Designing an antibody against puromycin-sensitive aminopeptidase

The target is puromycin-sensitive aminopeptidase from Anisakis simplex, possibly a single domain of it.

Target sequence: MKDVKTLMSSWTKQMGFPLVSVQQTVDGNKRVLKLTQKRFIADGTADENNSVWQVPITASTSADPSVIKHRMLMKEREQEFVIEGVKPDEWLKVMM

Starting antibody Fv, with each chain numbered sequentially: VH: EVQLVESGGGLVQPGGSLRLSCAASGFTIRISFIHWVRQAPGKGLEWVAYIFPFLGKTSYADSVKGRFTISADTSKNTAYLQMNSLRAEDTAVYYCAREGFTTNPRGGMDYWGQGTLVTVSS VL: DIQMTQSPSSLSASVGDRVTITCRASQSVGSGLAWYQQKPGKAPKLLIYSASTLQSGVPSRFSGSGSGTDFTLTISSLQPEDFATYYCQQNYYTPDTFGQGTKVEIK

Computed backbone of the complex, before any changes:
């Protein structure tokens, strides 16, 4: 992250925390991650502030499970990351 | 302003121990990758270890595994490198460096301290 | 471990010259490659990450290119403040490994 102040502000100035959904598509040796975030509200009510956080996204693969190979920042309500070098038969573990 | 300040370097005999500190300001180490990188006099850069405190994840170079331990105290915003069983080849300037998150899979080490000298000599 | 080999080990150049430094990885590292500048007695400074992405605040005369095993740092018009040692670093595999450095000296 180039601007740590902006990351911190999104977490300290907004109530609640993000619920991040991940959709993964395999495209050859690439993985397309489609991420969406919304404010977690236990009773299911709408988020009246349309909250958006800056969320650190880390990932490891089965090729080297002990290594956090991918260290990306989600800045938008919906965002797509393309991860290269992950074979179709390898798992990808995404951590947030 | 982002700043990293190393301390704890000095002269130590082979087999001895030393603990380095990396005091951070202007950002939180909790959600950062903090690296130690060393440089022997007149030589190039060698990666030593990292810690990612949020997940409690650490990693070490083979040359230091079993001898060095990286840790963090997020309440003090400080990372540490405990160095045991020191050898002459551990003599170097030790830098701590931050790796932040970017929109790319990996960034680089975008902020570095000024380093602390460790000399292992009898 | 991935070995990173820089070429040349040193070079002499004049202000205004186009300078090119290469870095070769012993096996593919994708785009997991960063470039650093280091002046004597100072910590390294990040110039380029992800092979070609310019770090904030770094002059646009610096550029990076390449992927896989062959990478290039280019300084399009060398300035007096650019005389330094340059290091590449792969961070695709653990351990992270650095090239041996390229010293750029004033001619």
């Amino acid at each position: 992250m180039k601007d740590v102040k902006t990351l911190m502000s999104s977490w300290t100035k907004q109530m609640g925390f993000p619920l991040v959904s991940v959709q993964q598509t395999v495209d050859g040796n690439k993985r397309v991650l489609k991420l969406t975030q919304k404010r977690f509200i236990a009773d299911g009510t709408a988020d009246e502030n349309n909250s958006v956080w800056q969320v650190p996204i880390t990932a490891s693969t089965s090729a080297d499970p002990s290594v956090i190979k991918h260290r990306m920042l989600m800045k938008e309500r919906e965002q797509e990351f393309v991860i290269e070098g992950v074979k179709p038969d390898e798992w990808l573990k995404v951590m947030m | 302003e982002v700043q990293l300040v190393e301390s704890g370097g000095g002269l130590v005999q082979p087999g001895g121990s030393l603990r380095l500190s990396c005091a951070a300001s202007g950002f939180t180490i909790r959600i950062s990758f903090i690296h130690w990188v060393r440089q022997a006099p007149g030589k190039g850069l060698e990666w030593v270890a990292y810690i990612f405190p949020f997940l409690g994840k650490t990693s070490y170079a083979d040359s230091v595994k079993g001898r060095f331990t990286i840790s963090a105290d997020t309440s003090k915003n400080t990372a540490y490198l405990q160095m045991n069983s020191l050898r002459a080849e551990d003599t170097a300037v030790y830098y701590c460096a931050r790796e932040g998150f970017t929109t790319n899979p990996r960034g680089g080490m975008d902020y570095w301290g000024q380093g602390t000298l460790v000399t292992v000599s009898s | 471990d991935i070995q990173m080999t820089q070429s040349p080990s040193s070079l002499s150049a004049s202000v205004g010259d186009r300078v090119t430094i290469t870095c070769r990885a012993s096996q593919s590292v994708g785009s997991g490659l960063a470039w650093y500048q280091q002046k004597p007695g100072k910590a390294p400074k990040l110039l380029i990450y992800s092979a070609s992405t310019l770090q904030s605040g770094v002059p646009s005369r610096f550029s990076g290119s390449g992927s896989g095993t062959d990478f290039t740092l280019t300084i399009s018009s060398l300035q007096p403040e650019d005389f330094a040692t340059y290091y590449c670093q792969q961070n695709y595999y653990t351990p992270d490994t650095f090239g041996q450095g390229t010293k750029v000296e004033i001619k």

All structures and binding changes here are computed by a model, and none is measured.

The first variant is light-chain Thr94Ile, and predicted binding is reduced. Thr94 only grazes the target's Val67. Isoleucine might seem a natural partner for valine, but the model can no longer place the antibody with confidence, and so faint a contact does not explain why. The starting design stays.

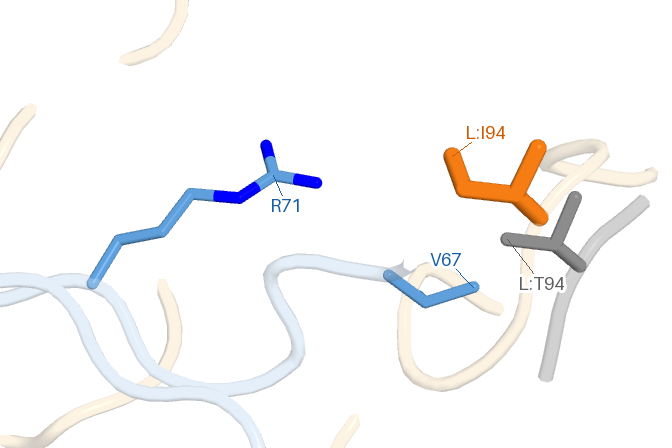
Light-chain Thr94Ile near target Val67 and Arg71, with the old side chain in gray, the new one in orange and target residues in blue. Each close-up shows one of several predicted models, with close polar atoms joined by dashes; the text goes by what most predictions agree on, which may be fewer bonds.

Heavy-chain Phe27Leu + Phe33Leu + Gly100Phe + Thr102Leu comes out behind in the prediction, with no reliable pose. In the starting design, Phe33 rests against target Ile68 and Arg71, and Thr102 forms a backbone-to-backbone hydrogen bond with target Leu73. Phe27 and Gly100 just brush the target's Val4 and Met1, respectively. Losing the ring at 33 or crowding position 100 could hurt, but the edits cannot be judged separately.

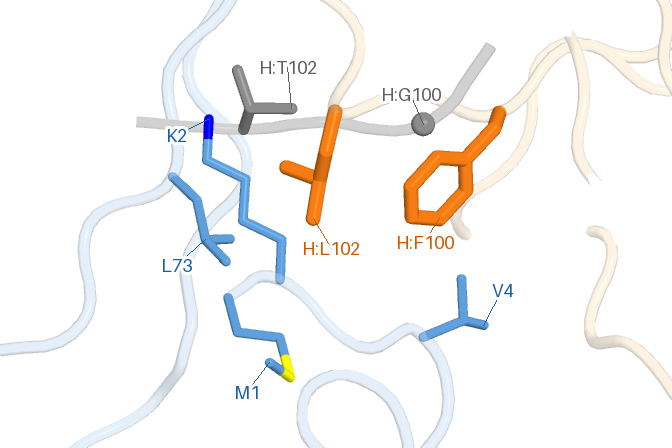
Heavy-chain Thr102Leu and Gly100Phe with target Met1, Lys2, Val4 and Leu73.

With heavy-chain Lys57Phe, predicted binding is reduced. Lys57 lies against target Ile68. A ring could in principle cover that hydrophobic side chain too, yet the variant has no dependable pose to show what happens.

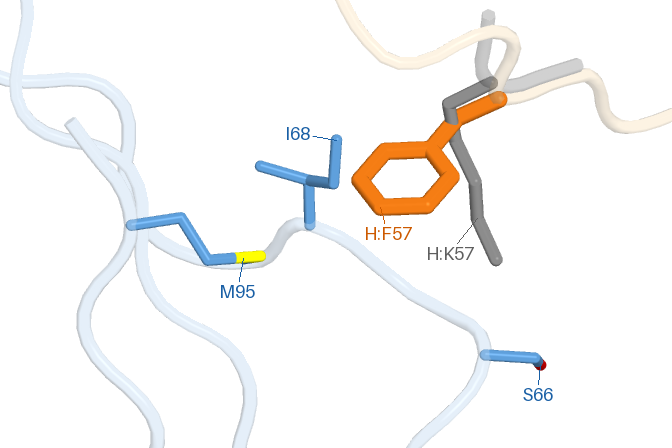
Heavy-chain Lys57Phe, laid onto the earlier pose, with target Ser66, Ile68 and Met95.

Heavy-chain Leu55Lys improves predicted binding. Leu55 packs against target Met95, whereas the lysine hydrogen-bonds to the backbone of Met96, at the end of the target chain. Its long reach and charged tip plausibly suit an exposed backbone oxygen. The pose also shifts: heavy-chain Ile31 and Phe52 gain contact with target Pro56, while heavy-chain Thr102 loses its bond to Leu73 and Lys57 leaves Ile68. This becomes the best design so far.

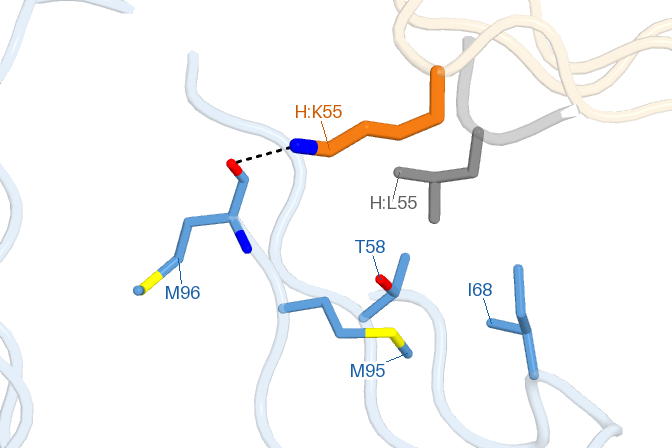
Heavy-chain Leu55Lys with target Thr58, Ile68, Met95 and Met96.

Heavy-chain Arg106Val falls far behind in the prediction. Arg106 packs against the target's Arg71, putting like charges close together. Valine removes that repulsion, but no confident pose survives. A short, branched side chain may be unable to replace the surface that arginine covers.

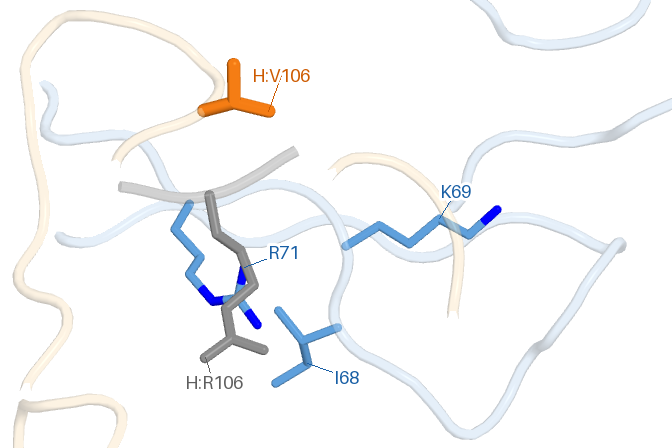
Heavy-chain Arg106Val with target Ile68, Lys69 and Arg71.

Predicted binding drops sharply with heavy-chain Tyr50Asn, and the antibody's placement becomes uncertain. Tyr50 makes only glancing contact with target Arg71, so its direct contacts do not account for a loss this large.

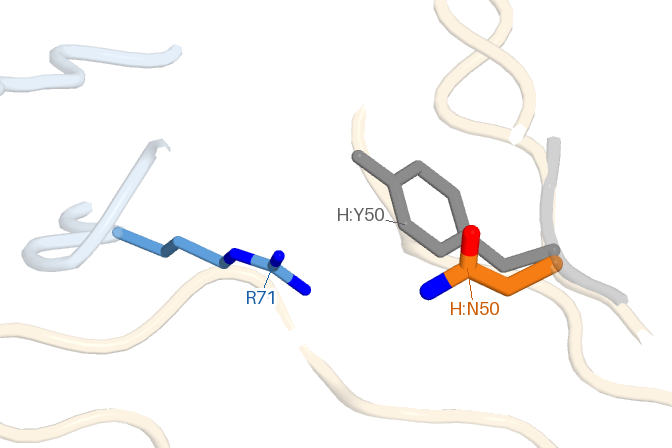
Heavy-chain Tyr50Asn, laid onto the earlier pose, with target Arg71.

Heavy-chain Lys55Asn leaves predicted binding greatly reduced, without a trustworthy pose. Asparagine can donate a hydrogen bond, but it is shorter than lysine and uncharged, so it may not reach the backbone of target Met96. Polarity alone does not seem to be enough here.

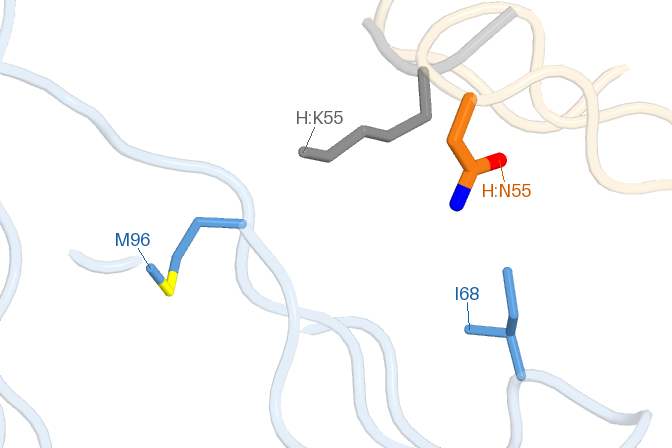
Heavy-chain Lys55Asn with target Ile68 and Met96.

Light-chain Gly30Tyr comes out ahead in the prediction. Glycine has no side chain and makes no lasting contact, while tyrosine lies against target Glu84 and Gly85, where a strand gives way to a loop. A flat ring is probably a good cover for the backbone that Gly85 leaves exposed. The pose moves again, bringing heavy-chain Phe52 and Lys55 onto target Ile68 and Phe27 onto Val4, at the cost of the recently gained Pro56 contacts. Tyr30 joins Lys55 in the best design so far.

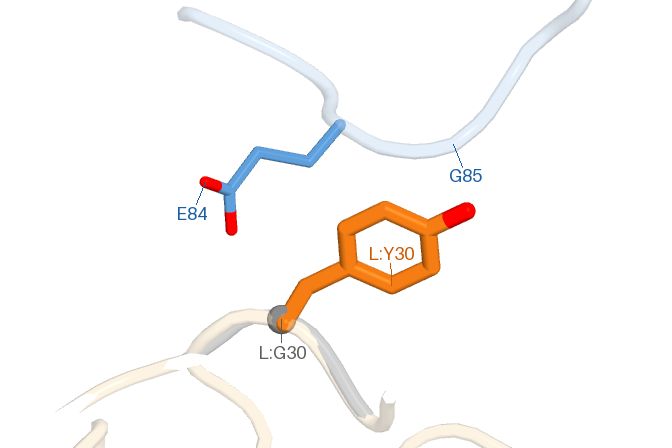
Light-chain Gly30Tyr with target Glu84 and Gly85, the old binder laid onto the new pose.

On this new background, heavy-chain Lys57Phe reduces predicted binding. Lys57 is back against target Ile68, and the phenylalanine takes over that contact. However, heavy-chain Phe52 and Lys55 both lose Ile68, and light-chain Tyr92 loses target Glu84. In this setting the ring seems to displace its neighbors, and a new contact between heavy-chain Ile31 and target Leu7 does not make up for it.

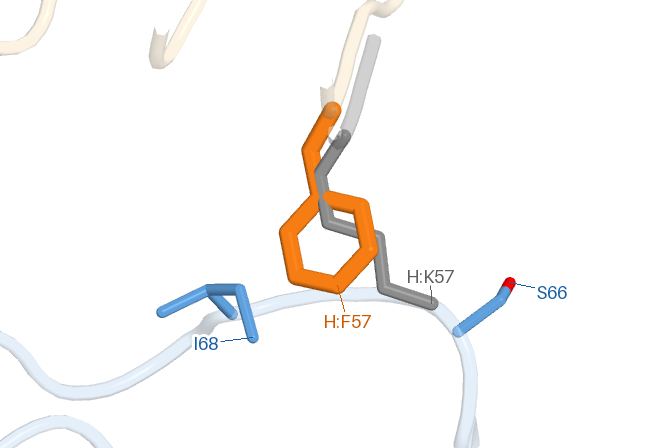
Heavy-chain Lys57Phe with target Ser66 and Ile68.

Light-chain Ser31Met lands far behind in the prediction. Ser31 hydrogen-bonds to target Glu84 through both its backbone and its side chain. Methionine drops the hydroxyl and adds bulk, either of which could explain why the model finds no secure pose.

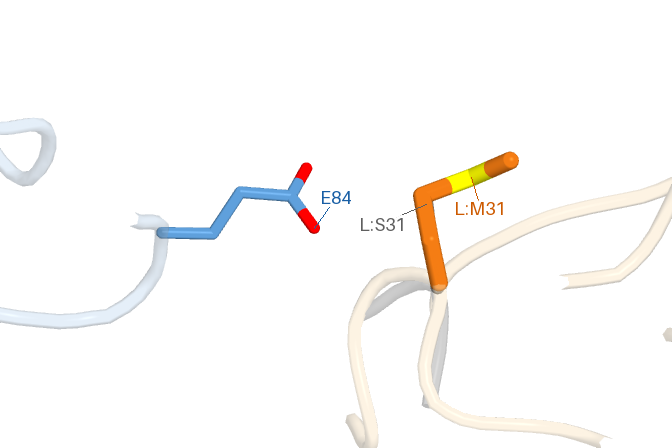
Light-chain Ser31Met, laid onto the earlier pose, with target Glu84.

Heavy-chain Arg98Lys keeps the positive charge, but predicted binding is reduced. Arg98 skims target Val4, the lysine has no consistent contact, and light-chain Tyr92 slips off target Glu84. Position 98 sits at the base of the third heavy-chain binding loop, so the effect may come through loop shape.

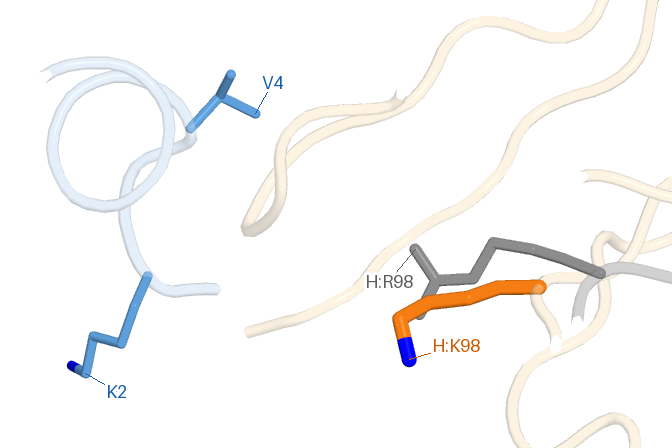
Heavy-chain Arg98Lys with target Lys2 and Val4.

Light-chain Ser31Ala brings a large fall in predicted binding, again with no reliable pose. Alanine is small, so bulk cannot be the problem this time. Like methionine, it lacks the hydroxyl that bonds to target Glu84, which suggests that this group matters in the current pose.

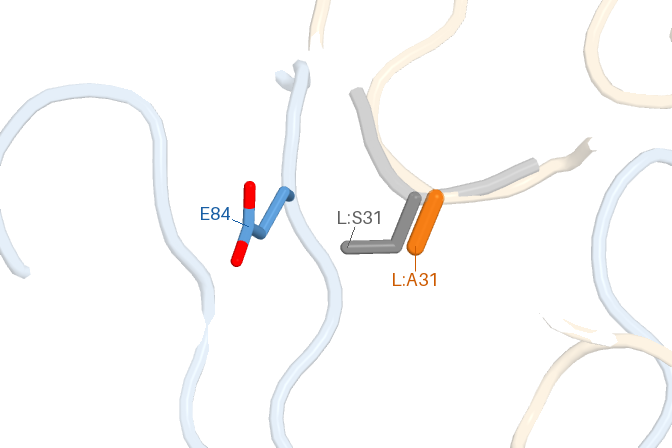
Light-chain Ser31Ala with target Glu84.

The next variant combines heavy-chain Tyr50Thr + Lys57Phe + Arg106His with light-chain Tyr93Asp, and predicted binding is improved. His106 gives up arginine's like-charge contact with target Arg71, packs against Lys69 and His70, and hydrogen-bonds to His70. Asp93 forms a salt bridge with target Lys69, which the tyrosine hardly reached. Both edits make chemical sense beside this positively charged strand. Phe57 now covers target Val67 as well as Ile68, while Thr50 has no steady contact.

Elsewhere, heavy-chain Lys55 bonds to the Met96 backbone again, while light-chain Ser31 and Tyr92 lose backbone hydrogen bonds to the target. Phe57 came out behind twice on its own, and the smaller residue at 50 may make room for it, but no single edit can be credited. All four are carried into the best design so far.

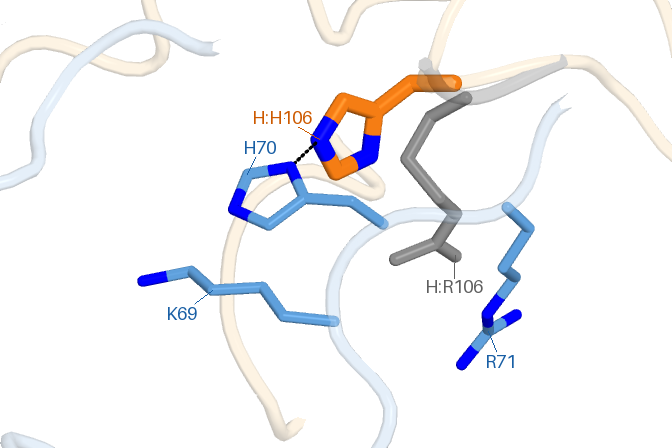
Heavy-chain Arg106His with target Lys69, His70 and Arg71.

Heavy-chain Ser32Ala leaves predicted binding essentially unchanged. Neither side chain stays in contact with the target, so the hydroxyl appears to contribute little. Serine is retained.

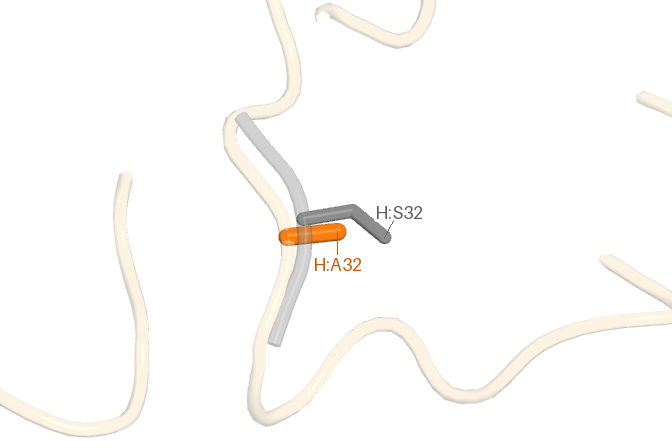
Heavy-chain Ser32Ala, with no target residue close enough to draw.

With heavy-chain Phe52Tyr, the design moves ahead in the prediction. Phe52 packs against target Ile68, and tyrosine keeps that contact while also reaching Thr58 on a nearby strand. No new hydrogen bond appears, so the gain may come from a slightly longer side chain filling the space better. Tyr52 is kept.

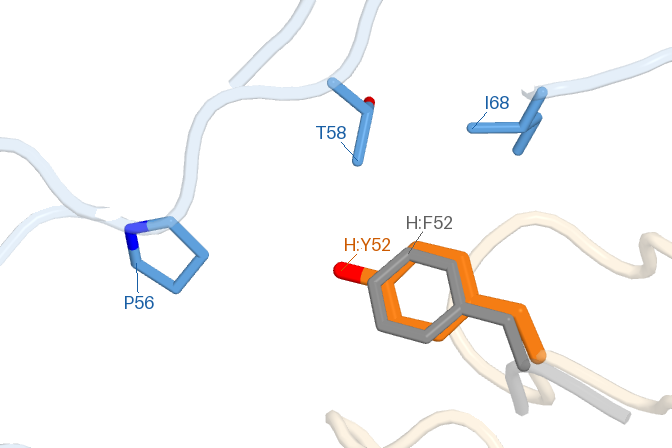
Heavy-chain Phe52Tyr with target Pro56, Thr58 and Ile68.

The same substitution at another position, heavy-chain Phe33Tyr, greatly reduces predicted binding. Phe33 nestles among target Thr58, Ile68 and Arg71. Tyrosine keeps Arg71 and hydrogen-bonds to the Ile68 backbone, but loses the packing on Thr58 and Ile68. Heavy-chain Tyr52 also comes off Ile68, Phe57 off Ser66 and Pro105 off Ile83. Despite some new contacts elsewhere, the hydroxyl appears to disturb a close fit by more than its bond is worth.

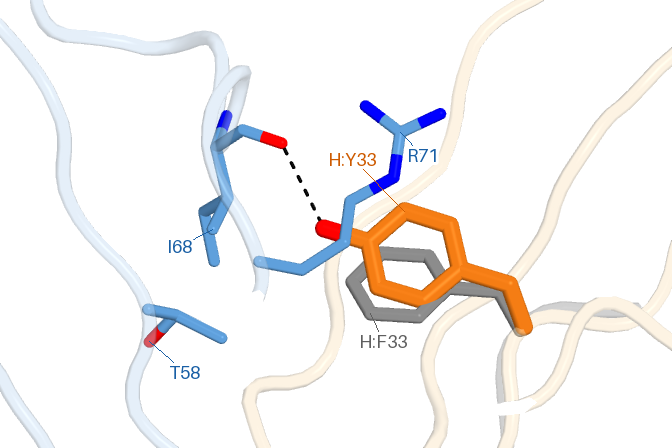
Heavy-chain Phe33Tyr with target Thr58, Ile68 and Arg71.

Heavy-chain Phe57Leu + Arg98Gly + Pro105Asn, together with light-chain Tyr92Met, comes out far behind in the prediction. Leu57 touches only Ile68 of the target's Ser66 to Ile68 loop, all of which phenylalanine covered. Asn105 bonds to the backbone of target Val82 but gives up proline's backbone pairing with Arg71 and its packing on Ile83. Met92 lacks tyrosine's hydrogen bonds to the backbone of target Glu84 and Gly85, and Gly98 scarcely touches the target. Heavy-chain His106 also trades its bond to His70 for one to Glu84. Any of these changes could contribute.

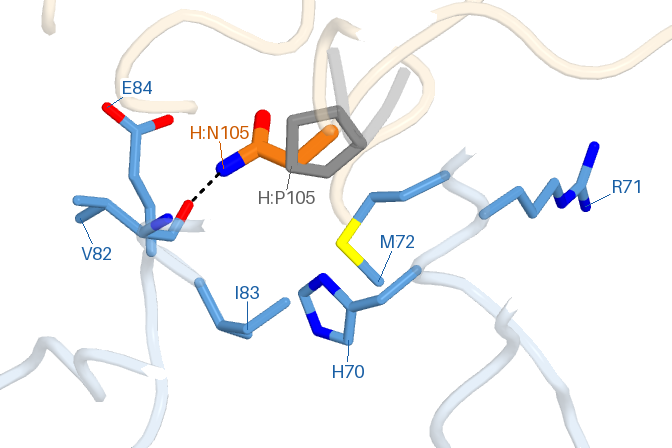
Heavy-chain Pro105Asn with target His70, Arg71, Met72, Val82, Ile83 and Glu84.

For heavy-chain Lys55Phe + Phe57Ile + Asn104Asp with light-chain Tyr30Gly, predicted binding is sharply reduced and the pose is uncertain. The edits remove the lysine that bonds to target Met96 and the rings covering Ser66 to Ile68 and Glu84 to Gly85. Asn104 only brushed target Arg71 and Met72. Undoing earlier gains at 55 and 30 is a likely cause, though no edit is isolated.

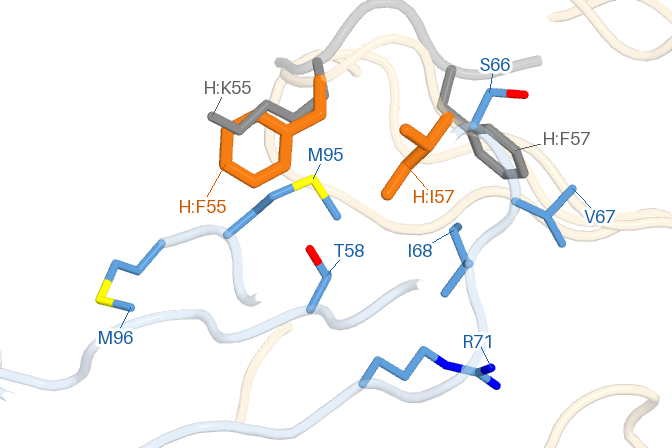
Heavy-chain Phe57Ile and Lys55Phe with target Ser66, Val67, Ile68, Met95 and Met96.

The best design overall carries heavy-chain Tyr50Thr + Phe52Tyr + Leu55Lys + Lys57Phe + Arg106His and light-chain Gly30Tyr + Tyr93Asp. Its predicted binding is greatly improved over the start, and its modelled interface is confident.

Final sequences: VH: EVQLVESGGGLVQPGGSLRLSCAASGFTIRISFIHWVRQAPGKGLEWVATIYPFKGFTSYADSVKGRFTISADTSKNTAYLQMNSLRAEDTAVYYCAREGFTTNPHGGMDYWGQGTLVTVSS VL: DIQMTQSPSSLSASVGDRVTITCRASQSVYSGLAWYQQKPGKAPKLLIYSASTLQSGVPSRFSGSGSGTDFTLTISSLQPEDFATYYCQQNYDTPDTFGQGTKVEIK

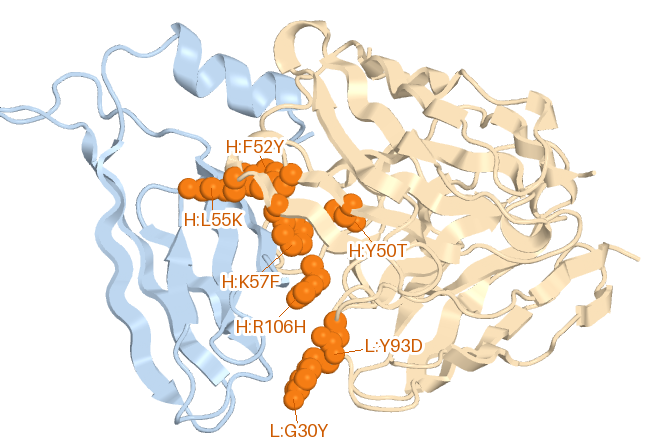
The final complex, with the target in pale blue, the binder in pale orange and side chains that differ from the start as orange spheres.

On this target, the predictions favor aromatic rings around Ile68 and Thr58, supplied by heavy-chain Phe33, Tyr52 and Phe57, the last only alongside its companion edits. The target strand running from Lys69 to Leu73 carries much of the rest. Heavy-chain Phe101 packs on it, Thr102 and Pro105 pair with its backbone, and His106 bonds to His70. Acidic side chains meet its positive charges, heavy-chain Glu99 at Arg71 and light-chain Asp93 at Lys69. At the edges, the predictions favor a long, positive donor at heavy-chain 55 for the Met96 backbone, and tyrosines at light-chain 30 and 92 over Glu84 and Gly85.

They disfavor a hydroxyl on the ring at heavy-chain 33, a short side chain at 55, valine at 106, and loss of the light-chain Ser31 hydroxyl where it bonds to Glu84. Lightly touching positions such as heavy-chain 50 and 98 and light-chain 94 also call for care, since single edits at each reduce predicted binding.